A phenylalanine on one of the target's helices sits at the heart of this site, with the starting binder's first helix lying across its ring. The target is a phage tail protein from Bacillales, possibly just one domain of it, and the binder is a 90-residue helical miniprotein. All structures and binding changes here are a computational model's predictions, not experimental observations.

Target sequence: MLDLNRIRTPLIKGLKEATGNTVIMADQSGKPPQYPYFTLKILSAGQTVGQCTETVVEDDVVLSQATELVVSVTSYSDKLDQSFEDIHKAFGWFKGTGMYQLQEQSVAIVKVQPIDSRDNFVSIEFERRFGFDVRLRVTTQTQVHVGFIEHVGVEVIK

Starting binder: SMQEFIRLEERYIKRLIKEADTPGKMAYLLDVILSFAETLLPHEYYELALEEMNVFEEQFNKANARVQRDHAQEGAEIMAEVLKKLRESN

Predicted starting complex, target first:
């Protein structure tokens, strides 16, 4: 089971440290913060990748599974140049120190997609937005106590 | 808009080229150039992407040669200083 806080916490903290901007989740309710800020949106939650692996440790089985997800990163400002500079700071973080900070949480960067304009003039004409998507891979582990291995062996031998 | 993004990104890449003075900055510059190309290629900007990549390739290669030359010179200066200290120490 994927705990999304393994993704949210290091992303919010790392991006805030790298950019100095407020970082919020896109699904967060309430008033948006003052410009400039970023939003993070998890576009796909926990797609399994490859086979689940099994490792036996004493009376336990450790199941390991790689899960991939996509996070959308968007900069927001009422100033075009500020929003543009901010998205490049975020892009640089993922290409630099962010890689190592995420790796400490067993999160690998699979692909940083290209930066694009994300303006939405239908709702807010003065809001300037740029963004990119990031594909991440998370390894999850589940430990299952398997007492039946010892129990089954005794029964079978009898 | 896309036209605004193109103008800003061209200006940004030119700035990165002028500021590139380490291998790490060159690696980042390459990442930005490739990102720009990937944004342009799937849309009506295909021919612009080819033109921009040709221009930036030439500018990138000049900057890269400068960075490699400067680092080689720096290494030679460090070695010369080390050898000087060793000779003075007998």
């Amino acid at each position: 089971m994927l705990d999304l806080n393994r993704i949210r916490t290091p992303l919010i903290k790392g991006l805030k440290e790298a950019t100095g901007n407020t970082v919020i989740m896109a699904d967060q309710s309430g008033k948006p913060p003052q410009y400039p800020y970023f939003t993070l949106k998890i576009l796909s939650a926990g797609q399994t990748v490859g086979q689940c692996t099994e490792t036996v440790v004493e009376d336990d089985v450790v199941l390991s599974q790689a899960t991939e997800l996509v996070v959308s990163v968007t900069s927001y400002s009422d100033k075009l140049d500020q929003s543009f500079e901010d998205i490049h700071k975020a892009f640089g973080w993922f290409k630099g120190t962010g890689m190592y900070q995420l790796q400490e949480q067993s999160v690998a960067i699979v692909k940083v997609q290209p930066i694009d304009s994300r303006d939405n003039f239908v709702s807010i004409e003065f809001e300037r937005r740029f963004g990119f998507d990031v594909r991440l891979r998370v390894t999850t582990q589940t430990q299952v106590h398997v007492g039946f291995i010892e129990h089954v062996g005794v029964e079978v031998i009898k | 808009s896309m036209q605004e993004f193109i103008r800003l990104e061209e200006r940004y890449i030119k700035r990165l080229i002028k500021e590139a003075d380490t291998p790490g900055k060159m690696a980042y510059l390459l990442d930005v150039i490739l990102s720009f190309a990937e944004t342009l290629l799937p849309h009506e900007y295909y021919e612009l992407a080819l033109e921009e990549m040709n221009v930036f390739e030439e500018q990138f290669n000049k900057a890269n040669a400068r960075v490699q030359r400067d680092h080689a010179q720096e290494g030679a200066e460090i070695m010369a200083e080390v050898l000087k200290k060793l000779r003075e120490s007998n």

The binder's helix 1 covered the target's Leu80, Phe84 and His88, while helix 2 ran past the target's Phe91 and the loop from Pro114 to Asp116. Each design changed the best binder so far, called the reference.

The first design made the change Lys84Arg in the binder's helix 4, where the lysine had no lasting contact with the target. The ranking stayed about level. Arginine found no partner either, and the starting binder remained the reference.

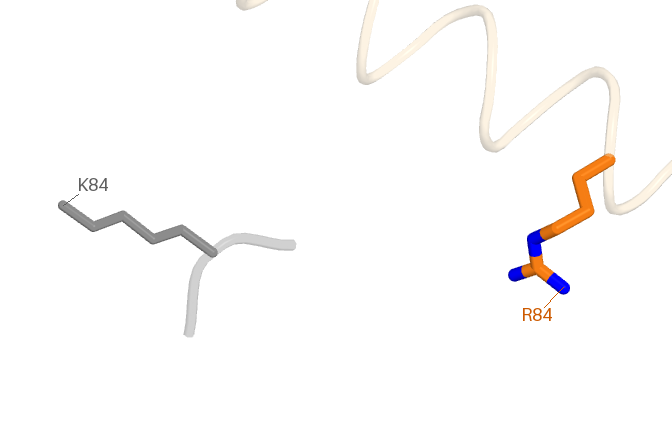
Lys84Arg, with the old binder overlaid on the new pose, the old side chain gray and the new one orange; target residues, blue in close-ups, are too distant to appear. Throughout, dashed lines are the polar contacts of just the one model drawn; the text follows the consensus of the predictions, so the two can differ.

Leu8Tyr and Arg15Met came together in helix 1. Leu8 had rested against the target's Leu80 and Phe84, and Arg15 had formed a salt bridge with its Glu85. Predicted binding was far weaker. Tyr8 kept leucine's partners and hydrogen-bonded to the target's Asp81, but the binder's Arg11 lost its bridge to that aspartate, and Met15 made no stable contact. Crowding, lost charge pairs or both may have been responsible.

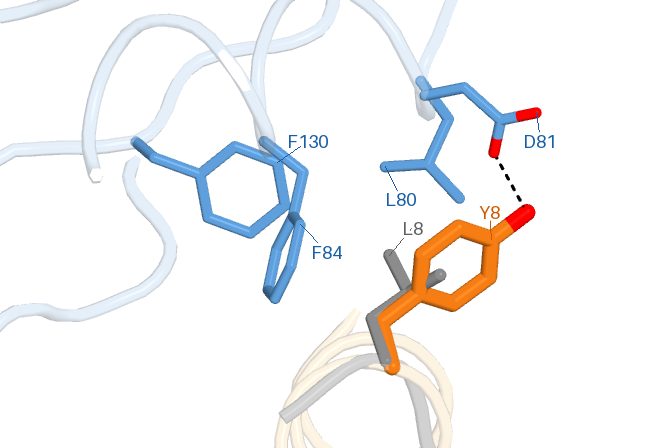
Leu8Tyr beside the target's Leu80, Asp81, Phe84 and Phe130.

Gly24Ala and Pro42Lys altered two helix 2 residues that had no regular target partners. This design came out ahead in the prediction and became the reference. Lys42 formed a salt bridge with the target's Asp116, and the binder's His43 packed and hydrogen-bonded there too, although its Ser1 lost a backbone hydrogen bond to the target's Asp119. Ala24 stayed out of contact. The new charge pair plausibly helped, but so might replacing glycine and proline, both poor helix formers.

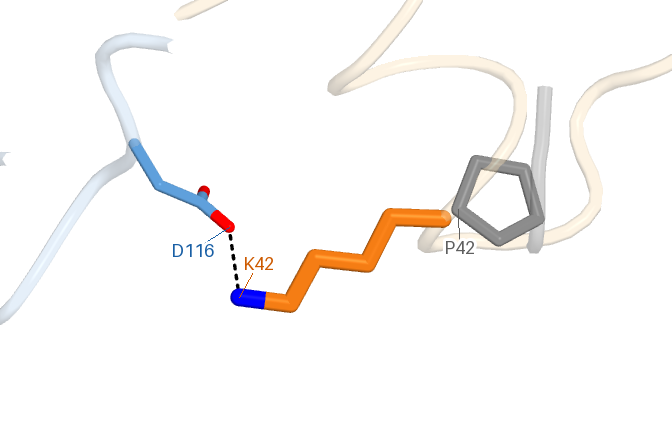
Pro42Lys with the target's Asp116.

Next came Phe5Leu and Leu8Ile. Phe5 had nestled among the target's Phe84, Ile115 and Phe130, beside Leu8 on its Leu80 and Phe84. The pair ranked far worse, and the model could not place the binder reliably. Both replacements are hydrophobic, which suggests that size and shape matter on this patch.

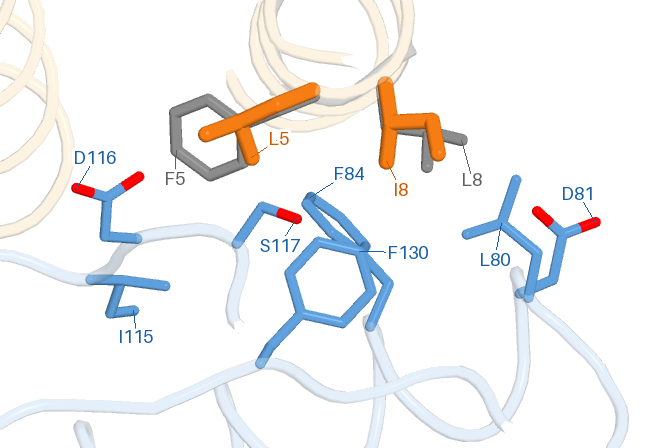
Phe5Leu and Leu8Ile overlaid on the earlier pose, near the target's Leu80, Phe84, Ile115 and Phe130.

Leu8Ala, on its own, shortened the side chain that spanned the target's Leu80 and Phe84. The modelled interaction got much weaker. Ala8 still touched Phe84 but no longer reached Leu80, and contacts gained elsewhere did not compensate. A methyl group probably leaves too much of this hydrophobic space empty.

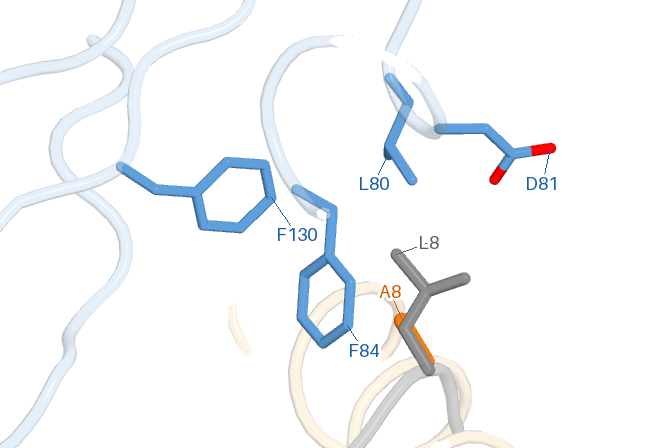
Leu8Ala among the target's Leu80, Asp81, Phe84 and Phe130.

Another design combined Leu8Gln with Tyr12His, replacing that same leucine and a tyrosine that lay against the target's Phe84 and His88. It fell far behind in the prediction and yielded no trustworthy pose. Both changes put more polar groups beside Phe84, where burying them would likely be costly.

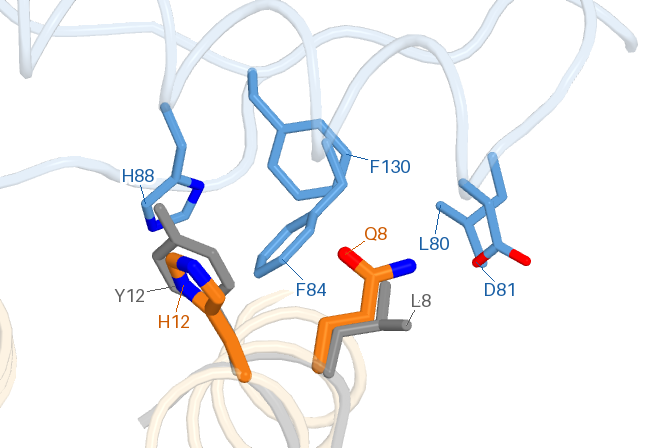
Leu8Gln and Tyr12His overlaid on the earlier pose, by the target's Leu80, Phe84 and His88.

Glu9Arg and Tyr28Arg involved both binding helices. Glu9 had leaned on the target's Phe84 and hydrogen-bonded to its His88; Tyr28 had bonded to the His88 backbone and covered the target's Phe91 and Gly92. Predicted binding weakened sharply, with the binder's position left uncertain. Either arginine could have disrupted the hydrogen bonding around His88.

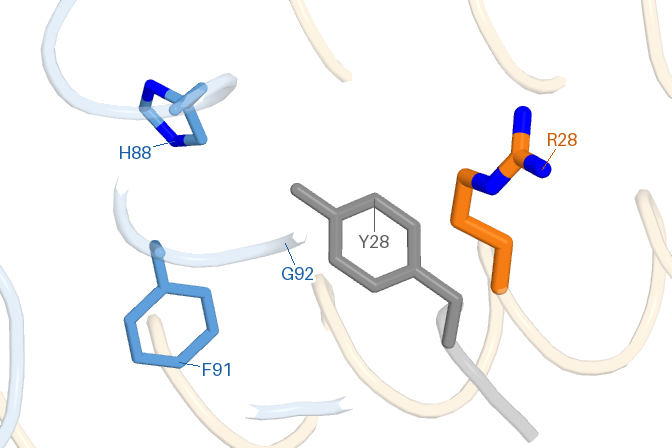
Tyr28Arg overlaid on the earlier pose, with the target's His88, Phe91 and Gly92.

Ser1Ala was paired with Ser35Glu. Ser1 had only grazed the target's Ser117, Asp119 and Arg128, whereas Ser35 sat against its Phe91 and Pro114 and hydrogen-bonded to its Ile115 backbone. The result ranked much worse. Ala1 touched Asp119, and Glu35 gained salt bridges to the target's Lys95 and Lys111 but gave up the backbone bond. The binder's Glu38 also lost its bridge to Lys111, and its Tyr28 lost the bond to His88. The new charge pairs may have come at the expense of a closer fit.

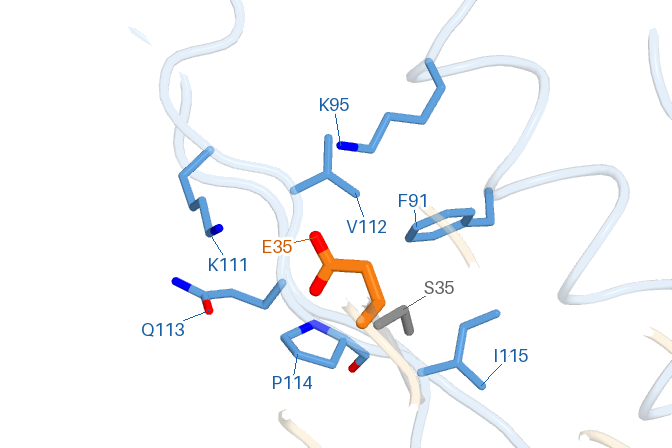
Ser35Glu amid the target's Phe91, Lys95, Lys111, Pro114 and Ile115.

Tyr12Glu and Asp31Ala removed the ring lying on the target's Phe84 and His88 and the carboxylate paired with its Lys95. This design came out well behind in the prediction, and no dependable pose emerged. Lost aromatic packing and a lost salt bridge are both plausible causes.

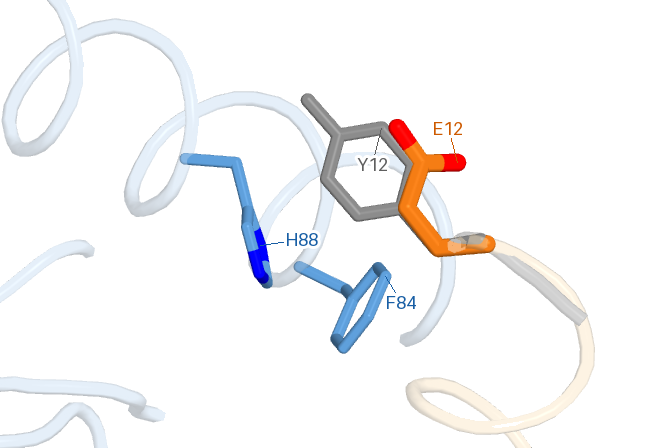
Tyr12Glu overlaid on the earlier pose, next to the target's Phe84 and His88.

Leu8Phe and Ser35Ile enlarged the residue on the target's Leu80 and Phe84 and the one bonded to its Ile115 backbone. The modelled interaction became far weaker, without a well-defined placement. Either side chain may have been too bulky, and isoleucine also lacks serine's hydroxyl.

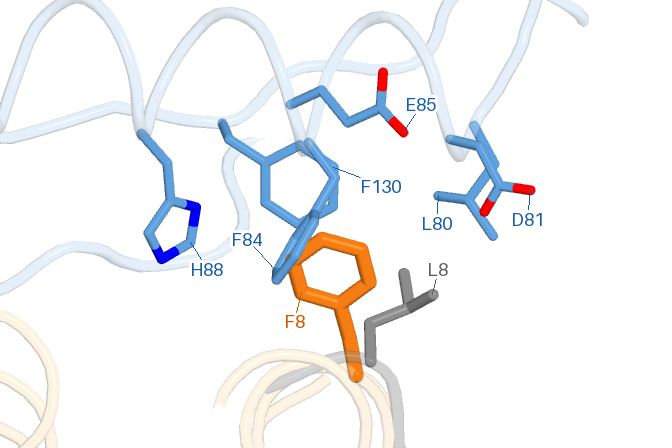
Leu8Phe overlaid on the earlier pose, near the target's Leu80, Asp81 and Phe84.

Arg11Lys kept the positive charge at a helix 1 position that had formed a salt bridge with the target's Asp81. It ranked better and took over as the reference. Lys11 held no persistent contact with the target, so the contacts do not explain the gain, though that bridge was apparently dispensable.

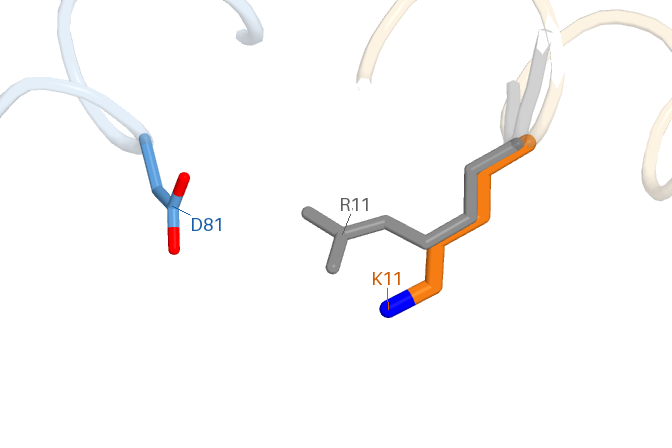
Arg11Lys with the target's Asp81.

Tyr28Asn put a short amide in place of the ring that covered the target's Phe91 and Gly92 and bonded to its His88 backbone. Predicted binding was weaker. Asn28 kept none of these contacts, and the binder's Val32 switched from Phe91 to His88. Asparagine was probably too short to stand in for tyrosine.

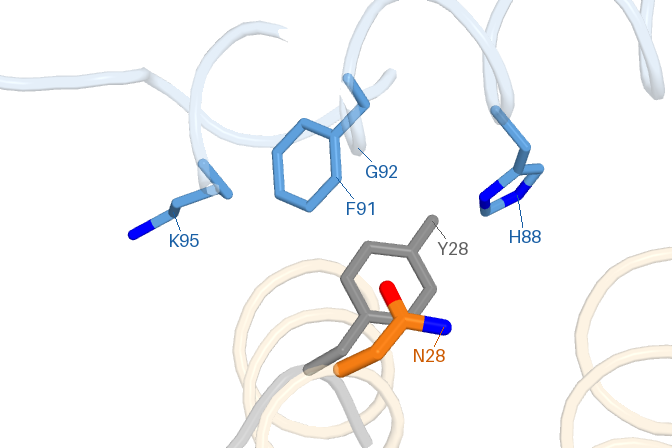
Tyr28Asn facing the target's His88, Phe91, Gly92 and Lys95.

Glu4Asp arrived with Ala27Ser. Glu4 had touched the target's Leu80 and paired with its Arg128, but also lay near its negatively charged Asp119; Ala27 had no steady partner. The modelled interaction got stronger, making this the new reference. Asp4 kept Leu80 and Arg128 without the close approach to Asp119, and the binder's Ser1 gained a backbone hydrogen bond to the target's Ser117. Reduced repulsion is a reasonable explanation, although Ser27, also out of contact, may have contributed.

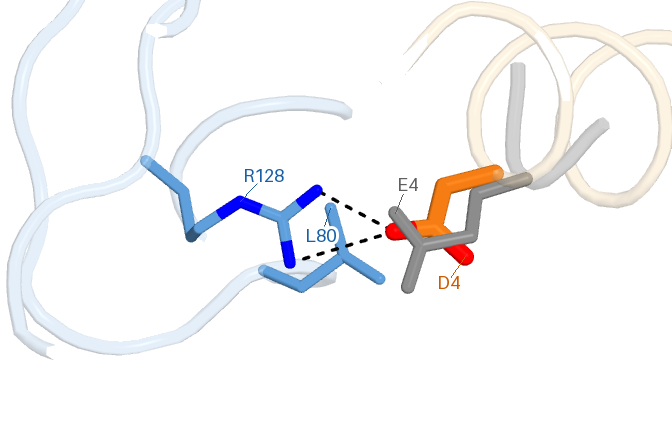
Glu4Asp with the target's Leu80 and Arg128.

Ser1Leu and Phe5Tyr changed the binder's tip, whose backbone bonded to the target's Ser117 and Asp119, and the ring set among its Phe84, Ile115 and Phe130. The ranking barely moved, and the reference stayed. Leu1 lost the Ser117 bond but reached the target's Phe121 and Ile124. Tyr5 preserved the ring's packing and added a hydrogen bond to the Ile115 backbone. The extra contacts brought no net predicted benefit.

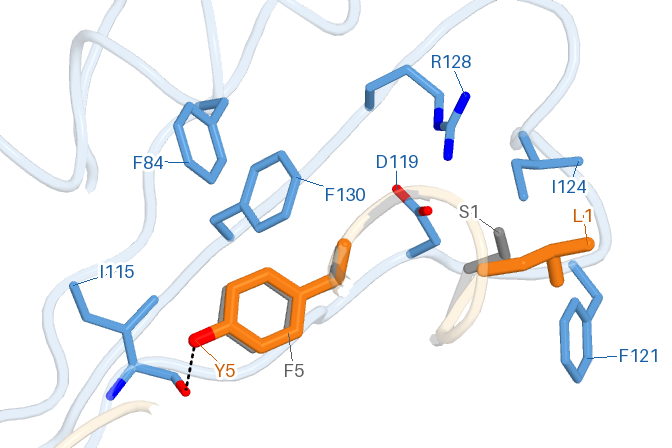
Ser1Leu and Phe5Tyr near the target's Phe84, Ile115, Asp119, Phe121, Ile124 and Phe130.

Asp4Asn and Glu9Leu neutralized two acids in helix 1, one paired with the target's Arg128 beside its Leu80, the other resting on its Phe84 and bonded to its His88. This design ranked far worse, and the model settled on no reliable arrangement. Asparagine cannot form a salt bridge and leucine's side chain cannot hydrogen-bond, so either loss could have mattered.

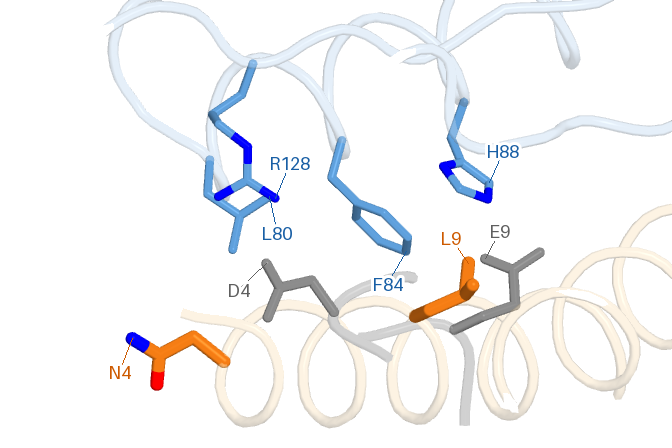
Asp4Asn and Glu9Leu overlaid on the earlier pose, with the target's Leu80, Phe84, His88 and Arg128.

Ser35Phe alone replaced the serine that sat against the target's Phe91 and Pro114 and bonded to its Ile115 backbone. Predicted binding was much weaker. Phe35 packed against all of those residues and the target's Phe132, but the hydrogen bond vanished. The binder's Asp31 lost its bridge to the target's Lys95, and its Thr39 and His43 stopped packing on the target's Asp116. The ring likely wedged helix 2 out of position.

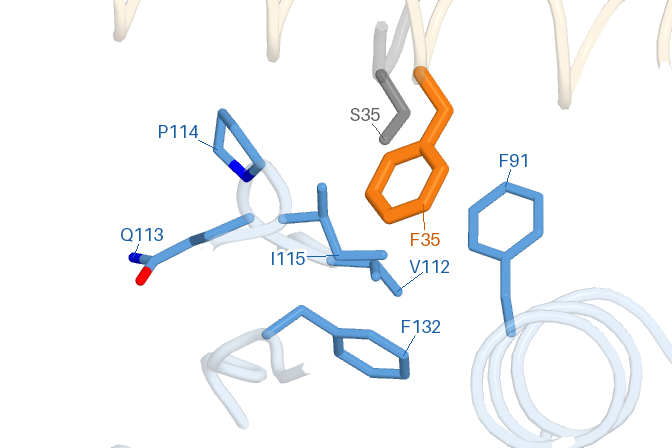
Ser35Phe among the target's Phe91, Pro114, Ile115 and Phe132.

The best design overall was the reference carrying Glu4Asp, Arg11Lys, Gly24Ala, Ala27Ser and Pro42Lys. It ranked far better than the start, with a confidently predicted interface.

Final binder: SMQDFIRLEEKYIKRLIKEADTPAKMSYLLDVILSFAETLLKHEYYELALEEMNVFEEQFNKANARVQRDHAQEGAEIMAEVLKKLRESN

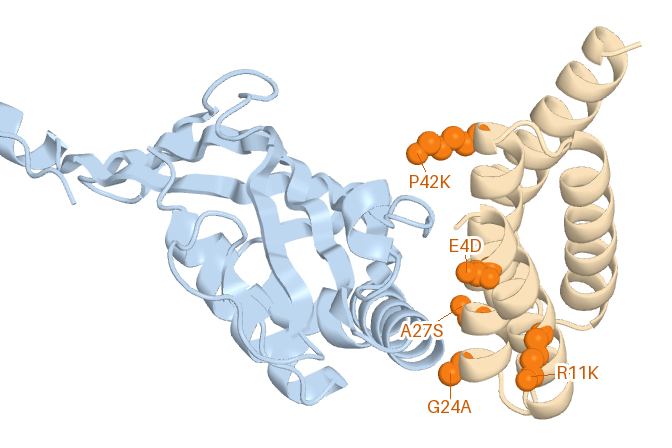
The final complex, with the target pale blue, the binder pale orange and the side chains changed from the start as orange spheres.

For this target, the predictions favor a close hydrophobic fit around its Phe84: an aromatic ring at binder position 5, leucine at 8 and tyrosine at 12. Leu8 has the clearest support, since shortening it alone was very costly and every design replacing it ranked far worse. On helix 2, they favor tyrosine at 28, reaching the target's His88 backbone, and a small serine at 35, bonded like the binder's Thr39 to the target's Ile115 backbone.

Around that core, the preferred design paired the binder's Asp4 with the target's Arg128, Glu9 with His88, Asp31 with Lys95, and Lys42 and His43 with Asp116, though none of these pairings was tested in isolation. The predictions argue against bulk at binder position 35, shrinking 8 or 28, and, more tentatively, making the patch over Phe84 more polar or bringing an acid close to the target's Asp119. They favor preserving the fit of both helices over adding contacts that disturb it.